The target was a type II toxin-antitoxin system HicA family toxin.

Target sequence: MVLMTYRRTKQLREFEPILYRNGYRFARCKGSHFIYINRTSHKIITVNKDLNRMVRERLIKEMECAK

Starting minibinder sequence: SKEEAKALARKYKREYAKKLKENPYNEGPFRLSAKVMKDGNNYYPIITIEYLGDGSSITYTPPGFDPELLDEEEAEEVEDEEVYYFN

This is the structural model for those sequences.
């Protein structure tokens, strides 16, 4: 079994402020994924701990467009 | 009802697919899923956009559904997933 530990990578640490600015709050880890929830918009963003730069940019644009 | 939630999930999936195609920054590949989640006696449409590069996703839940309760393993898929590719 893969040991599941709470650990933020550099990529995730850089992305978290953007999530918080857009109303998302950390909820839980599931596997290698970190789950953030915006209870105002009822949206959930699930982020891989090794967030790809291309995916990061796409998630940012989706948050901006989905506002 | 469950059938009403399925109909809403299909409707929302098509609406989100349209918005994704209109967004020039969504170059794909991504997977769009429509599911229904049971909570007590209620059924809620759940839409997930998964970015296939690393499996990160964004999920839309309706008002009245507590997003803390989402369990994708319990959600019933309404129709085949759609995978979108843009160049």
């Amino acid at each position: 079994m893969v040991l599941m530990t709470y650990r933020r990578t550099k990529q995730l640490r850089e992305f978290e402020p953007i999530l918080y600015r857009n109303g998302y709050r950390f909820a839980r880890c599931k596997g290698s994924h970190f789950i953030y929830i915006n209870r105002t918009s009822h949206k959930i963003i699930t982020v891989n701990k090794d967030l790809n730069r291309m995916v990061r940019e796409r998630l940012i644009k989706e948050m901006e467009c989905a506002k | 009802s469950k059938e009403e939630a399925k109909a809403l999930a299909r409707k929302y999936k098509r609406e989100y697919a349209k918005k994704l195609k209109e967004n020039p920054y969504n170059e794909g590949p991504f997977r769009l899923s429509a599911k229904v989640m049971k909570d007590g006696n209620n059924y809620y449409p759940i839409i997930t956009i998964e970015y296939l590069g690393d499996g990160s996703s964004i999920t839309y839940t309706p008002p009245g559904f507590d997003p803390e309760l989402l369990d994708e393993e319990e959600a019933e898929e309404v129709e085949d997933e759609e995978v979108y590719y843009f160049n």

All structures and binding outcomes described here were predicted by computation, and none was measured.

With Gly55Thr+Thr59Leu, the binder was predicted to underperform the parent sequence. Both positions lay in its third strand, where Gly55 had grazed target His33 and Thr59 had paired backbone to backbone with target Ile44. The variant could not be placed reliably. A side chain at 55 may have crowded the interface, or leucine may have suited the strand less than β-branched threonine.

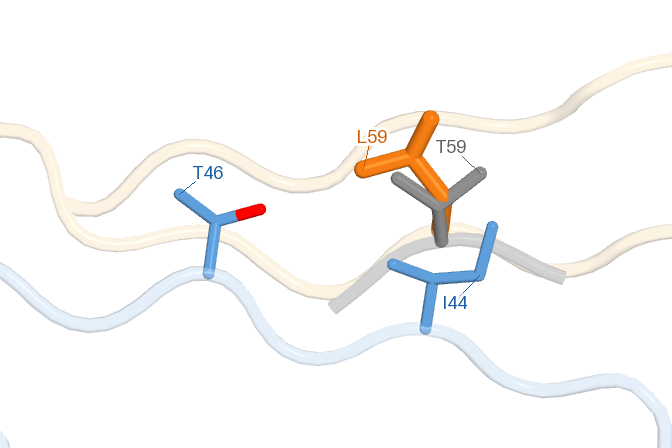
Thr59Leu beside target Ile44 and Thr46, with the old side chain gray, the new one orange and target residues blue. Each close-up shows one of several predicted models, with close polar atoms joined by dashes; the description keeps to bonds found in a majority of the models.

Gly64Thr+Asp71Glu was classified as affinity-reducing in the prediction. The original loop residues had only brushed the target, Gly64 at His42 and Asp71 at Lys30. No dependable complex emerged for the variant, and such marginal contacts did not explain the loss.

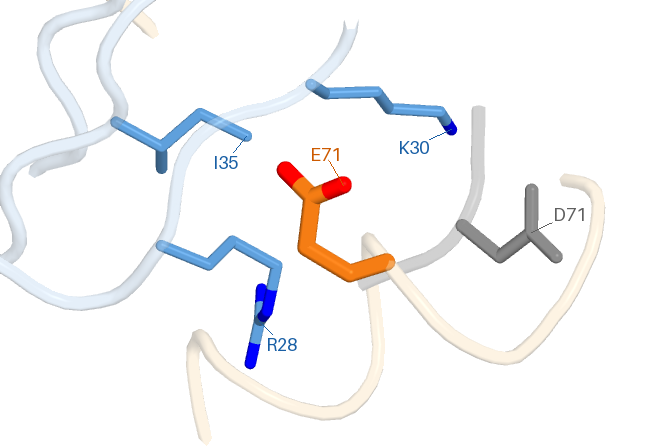
Asp71Glu near target Arg28, Lys30 and Ile35.

The Asp54Trp+Ile58Glu variant's predicted engagement with the target faded, and its binding mode became uncertain. In the parent sequence, loop residue Asp54 had hydrogen-bonded to target Asn48 and Asn52, while Ile58 in the third strand had rested against target Ile45 and Glu62. Either a bulky indole in a polar turn or a new carboxylate beside Glu62 could have been responsible.

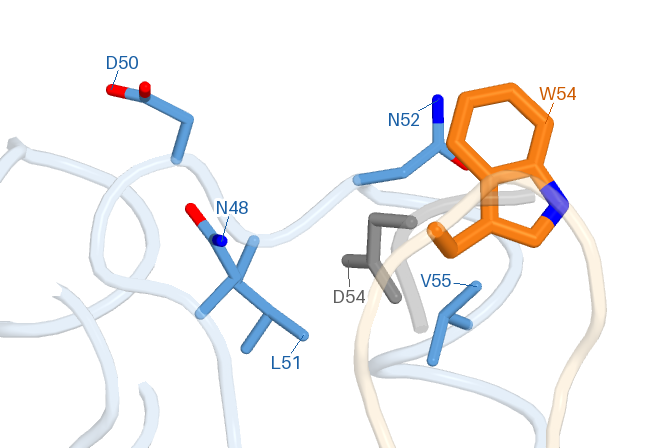
Asp54Trp among target Asn48, Asp50, Leu51, Asn52 and Val55.

Tyr25Arg+Gly64Gln was predicted to perform like the parent sequence and was not retained. Binder loop residue Tyr25 had leaned on target Lys61, and arginine put a like charge beside that lysine. Gln64 found no steady partner, although the backbone of neighboring Pro63 gained a hydrogen bond to target His42. These effects were presumably small or offsetting.

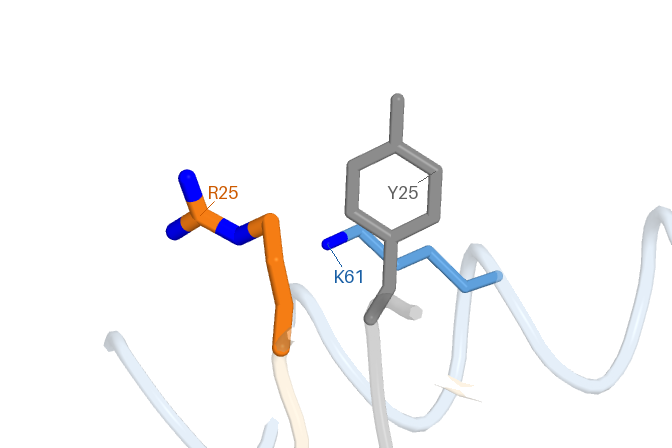
Tyr25Arg beside target Lys61.

Asn26Glu+Leu70Tyr was computed to be affinity-enhancing and became the parent sequence. Both loop positions kept their contacts: Glu26 grazed target Arg58, while Tyr70 lay against target Ile44 and hydrogen-bonded through its backbone to target Arg28. Elsewhere, binder Pro67 settled against target His42, and binder Asp71 formed a salt bridge with target Lys30. The aromatic ring may have seated its loop better, but neither substitution was tested alone.

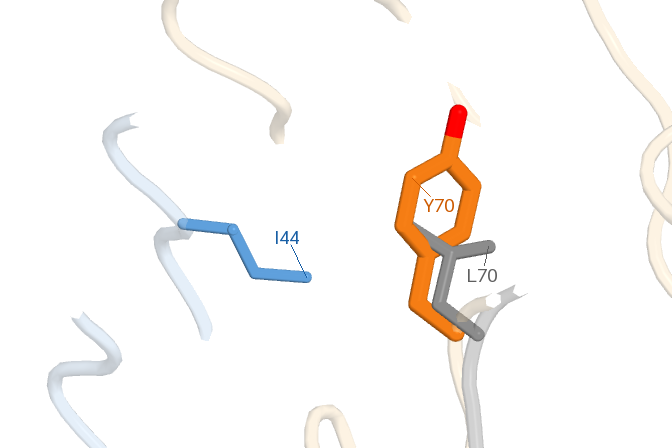
Leu70Tyr beside target Ile44.

The Thr59Ile+Asp71Asn variant's modelled engagement remained steady, and the parent sequence stood. Ile59 preserved the strand pairing with target Ile44 and added nonpolar contact with it, whereas Asn71 gave up the salt bridge to target Lys30. Nearby, binder Ser57 gained hydrogen bonds to target Thr46, while binder Ile58 lost its contact with target Ile45. Gains and losses may have balanced.

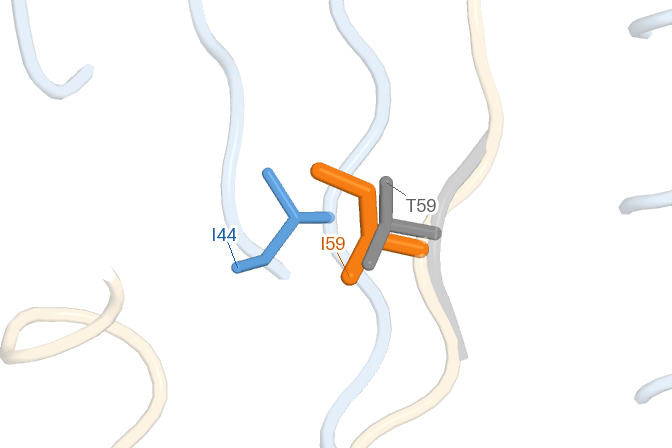
Thr59Ile beside target Ile44.

Glu68Asn+Tyr70Glu was predicted to underperform the parent sequence by a wide margin, and no credible bound arrangement was found. Binder loop residue Glu68 had contacted target Ile37 and formed a salt bridge with target Arg39, while Tyr70 had covered target Ile44. The substitutions removed the charge from that bridge and offered a carboxylate to a hydrophobic side chain. The latter was plausibly costly, since charged groups resist losing their water.

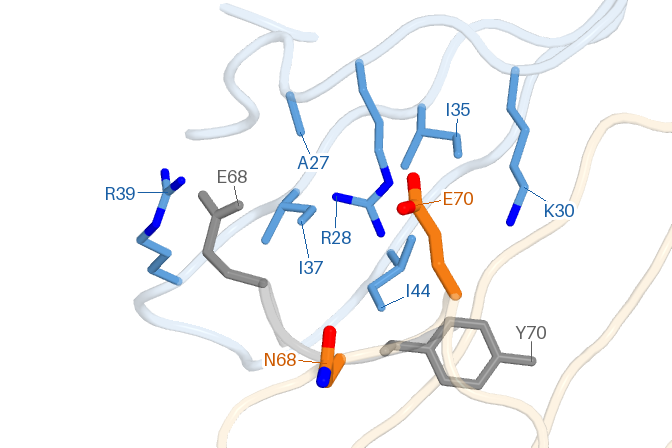
Glu68Asn+Tyr70Glu laid onto the parent sequence's pose, near target Arg28, Ile37, Arg39 and Ile44.

Ile49His was classed as affinity-neutral by prediction and was set aside. Ile49, in the binder's second strand, had made no consistent target contact, and histidine only just reached target Glu62. A salt bridge also appeared between binder Glu68 and target Arg28, without evident benefit.

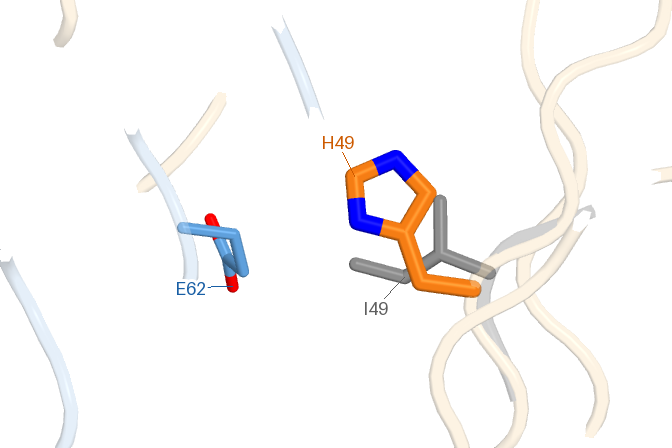
Ile49His near target Glu62.

The Gly28Leu variant's predicted engagement intensified, and the substitution was carried forward. In the parent sequence, this loop glycine had lacked a stable contact. Leucine reached Met54, Val55 and Arg58 on the target helix, probably burying nonpolar surface that glycine had left uncovered. Binder Glu26 also gained a salt bridge to Arg58, while that between binder Asp71 and target Lys30 lapsed.

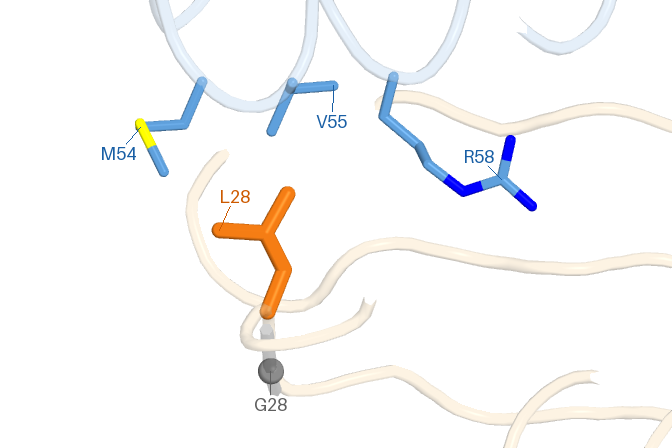
Gly28Leu beside target Met54, Val55 and Arg58.

With Pro63Gln, the binder was expected to perform like the parent sequence, which was kept. The loop proline had skimmed target His42, whereas glutamine lay against it and formed a hydrogen bond. Binder Asp71 also regained its bridge to target Lys30. Such polar bonds may have gained little because they replaced similar bonds to water.

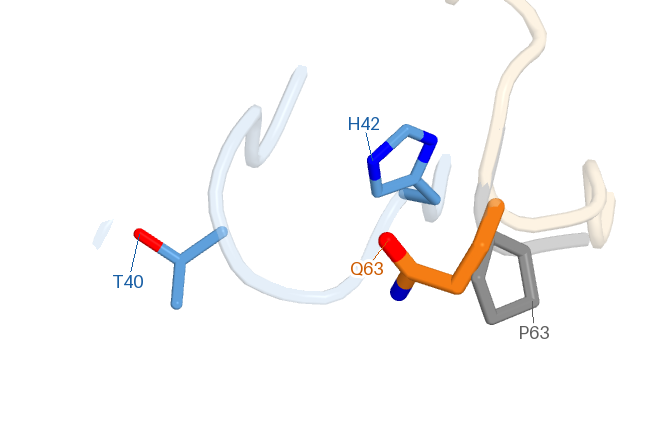
Pro63Gln near target Thr40 and His42.

Glu26Asp+Pro63Gln was computed to be affinity-neutral and was not adopted. Although a methylene shorter, Asp26 maintained both the packing and the salt bridge with target Arg58, and Gln63 again hydrogen-bonded to target His42. The long, flexible arginine apparently accommodated either acid.

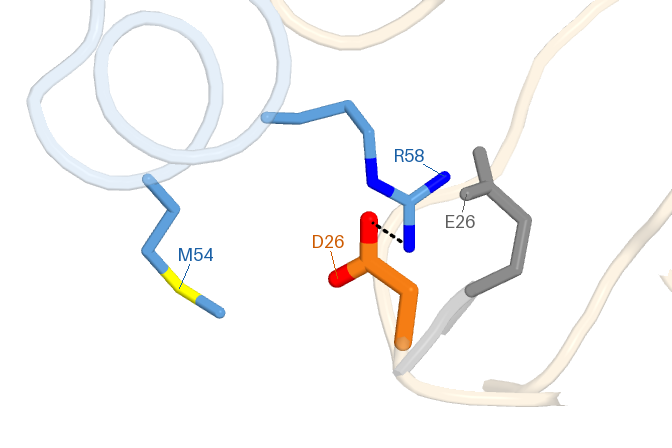
Glu26Asp near target Met54 and Arg58.

The Glu68Val variant's predicted engagement held steady, leaving the parent sequence unchanged. Valine lost the salt bridge to target Arg39 but still contacted that residue and Ile37, and its backbone hydrogen-bonded to target Arg28. Binder Asp66 took over the pairing with Arg39. A charge at 68 thus seemed dispensable, which cast more suspicion on Tyr70Glu in the earlier pair, although asparagine need not behave like valine.

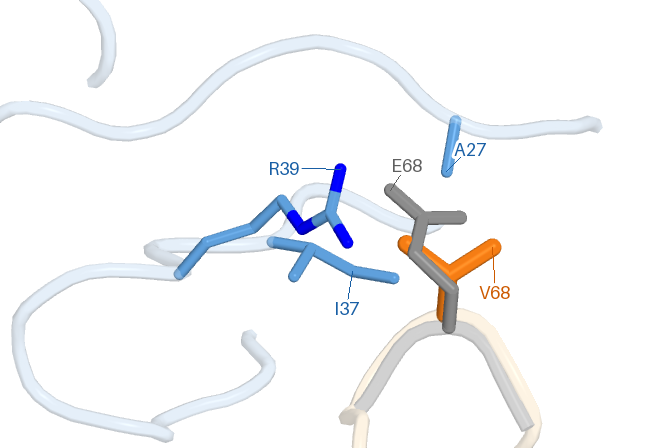
Glu68Val beside target Ala27, Ile37 and Arg39.

Phe65Trp was predicted to match the parent sequence and was not kept. Both residues at this loop position hydrogen-bonded to target His42 through the backbone, so the size of the ring probably mattered little.

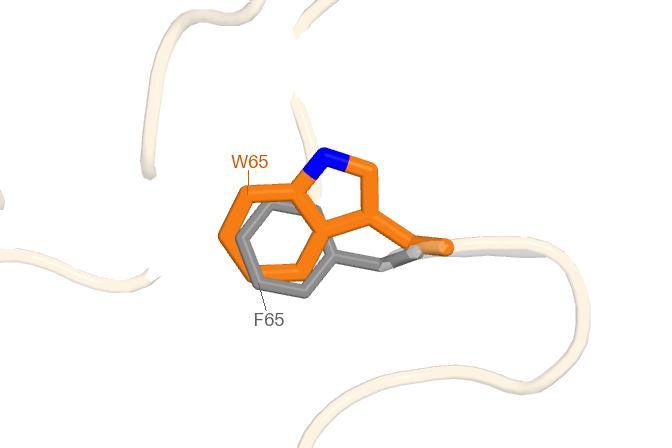
Phe65Trp, with no target residue close enough to be drawn.

Tyr16Lys+Gly53Ser was predicted to be strongly affinity-enhancing and became the parent sequence. Neither original residue had touched the target consistently. From the binder's first helix, Lys16 formed a salt bridge with target Glu62 and a hydrogen bond to the backbone of the target's terminal Lys67. Loop residue Ser53 only brushed target Asn52 and Val55. Binder Tyr60 gained contacts with Glu62 and Lys67, while Glu26 loosened against target Arg58 and Tyr70 lost its backbone bond to target Arg28. Securing the end of the target helix with a complementary charge seemed the likeliest explanation, although the serine's share could not be separated.

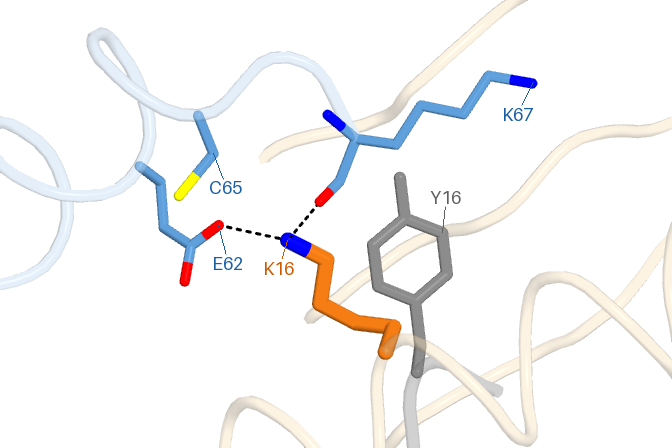
Tyr16Lys near target Glu62, Cys65 and Lys67.

The Tyr60Leu variant's modelled engagement stayed about the same, and tyrosine was retained. In the third strand, Tyr60 had rested on target Lys43 and Lys67 and hydrogen-bonded to target Glu62. Leucine kept only the Lys43 contact, suggesting that the tyrosine's polar bonds added little, perhaps because binder Lys16 already engaged Glu62.

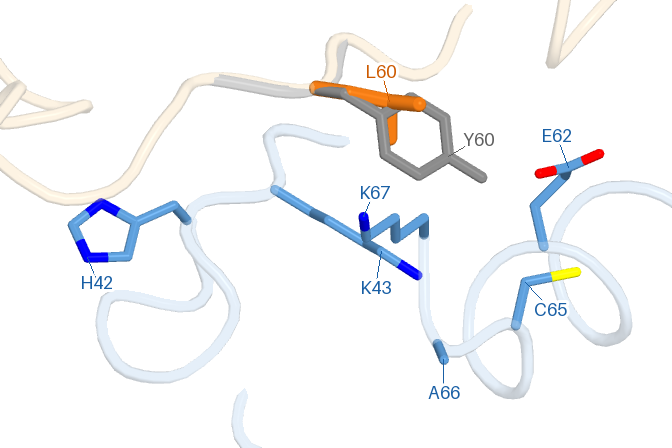
Tyr60Leu near target Lys43, Glu62 and Lys67.

Glu26Tyr+Ile49Met was predicted to fall short of the parent sequence. Glu26 had by then only grazed target Arg58, whereas tyrosine lay against both Arg58 and Lys61. Met49 contacted target Glu62, as isoleucine had come to do. However, binder Lys16 and Tyr60 lost their hydrogen bonds to the target backbone at Lys67 and Glu62, respectively. That loosening, or the removal of an acid near basic residues, may have outweighed the added packing.

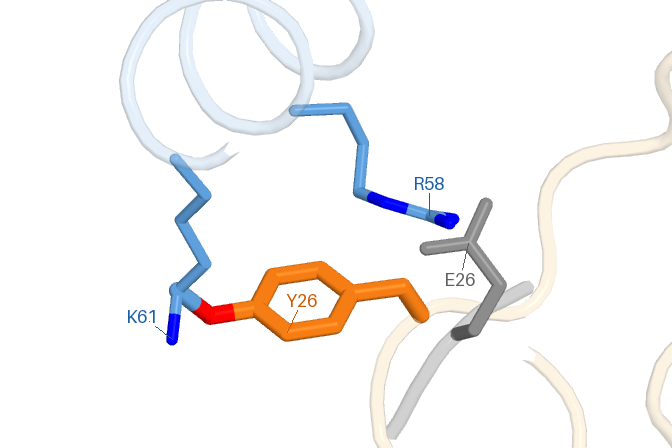
Glu26Tyr beside target Arg58 and Lys61.

Asp54Gln+Thr59Met was computed to be affinity-reducing. Gln54 preserved the hydrogen bonds to target Asn48 and Asn52 and the contact with Val55, but its other packing shifted from the asparagines to target Leu51. Met59 paired with and lay against target Ile44, as threonine had, while binder Pro62 lost a backbone bond to target His42. Together with earlier variants, this suggested a preference for a short side chain at 54, β-branching at 59, or both.

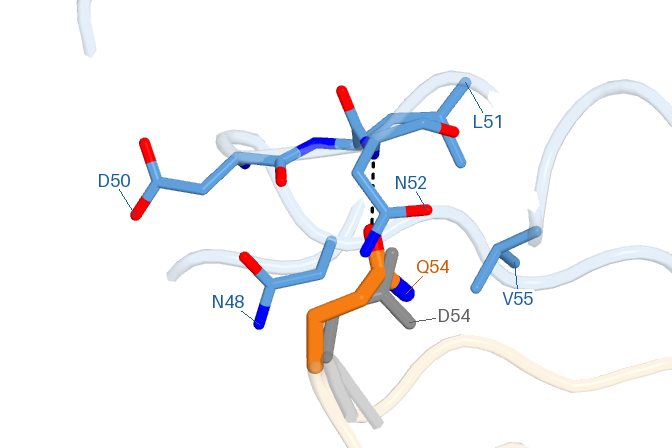
Asp54Gln among target Asn48, Leu51, Asn52 and Val55.

The Lys19Ala+Tyr60Phe variant's expected engagement remained steady, and it was not adopted. Alanine in the first helix removed a hydrogen bond to the backbone of target Lys67. Phe60, like leucine before it, contacted only target Lys43, and binder Tyr70 recovered its backbone bond to target Arg28. Neither the Lys19 amine nor the Tyr60 hydroxyl appeared essential.

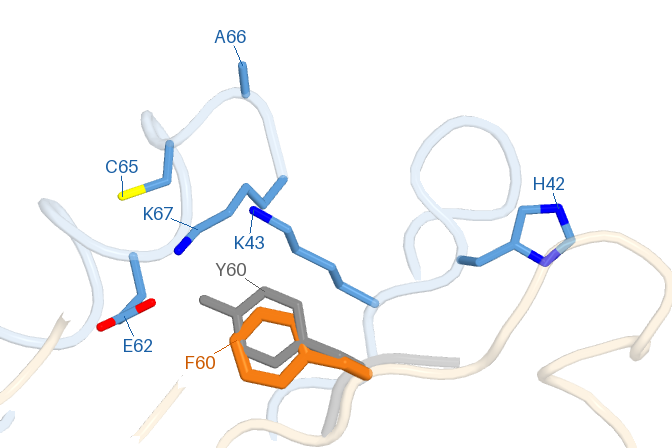
Tyr60Phe near target Lys43, Glu62 and Lys67.

The best design overall carried Tyr16Lys+Asn26Glu+Gly28Leu+Gly53Ser+Leu70Tyr. It was predicted to bind far better than the starting sequence, through a confidently modelled interface.

Final sequence: SKEEAKALARKYKREKAKKLKENPYEELPFRLSAKVMKDGNNYYPIITIEYLSDGSSITYTPPGFDPELYDEEEAEEVEDEEVYYFN

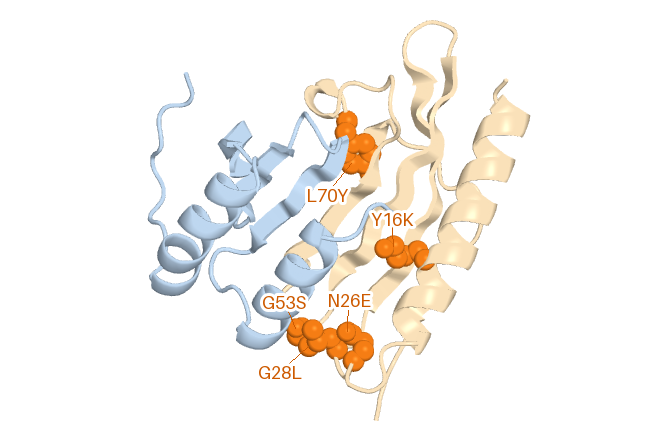
The whole final complex, with the target pale blue, the binder pale orange and the side chains that differ from the start as orange spheres.

The predictions favored a binder whose third strand paired with target His42, Ile44 and Thr46 through positions 61, 59 and 57. That arrangement went with a short polar Asp54, glycine at 55, nonpolar Ile58 and a β-branched residue at 59, although these preferences rested on paired substitutions. Against the target helix, they favored hydrophobic cover from binder Leu28 alongside the unvaried Tyr51, and probably a cation at 16 for target Glu62 and an acid at 26 near target Arg58. Target Ile44 appeared to suit a large nonpolar or aromatic residue at binder position 70.

Binder positions 19, 60, 63, 65 and 68 tolerated change, and an extra hydrogen bond alone did not ensure better predicted affinity. The features to avoid, as far as paired substitutions could show, were carboxylates at the packing positions 58 and 70, added bulk at 54 and 55, and loss of β-branching at 59.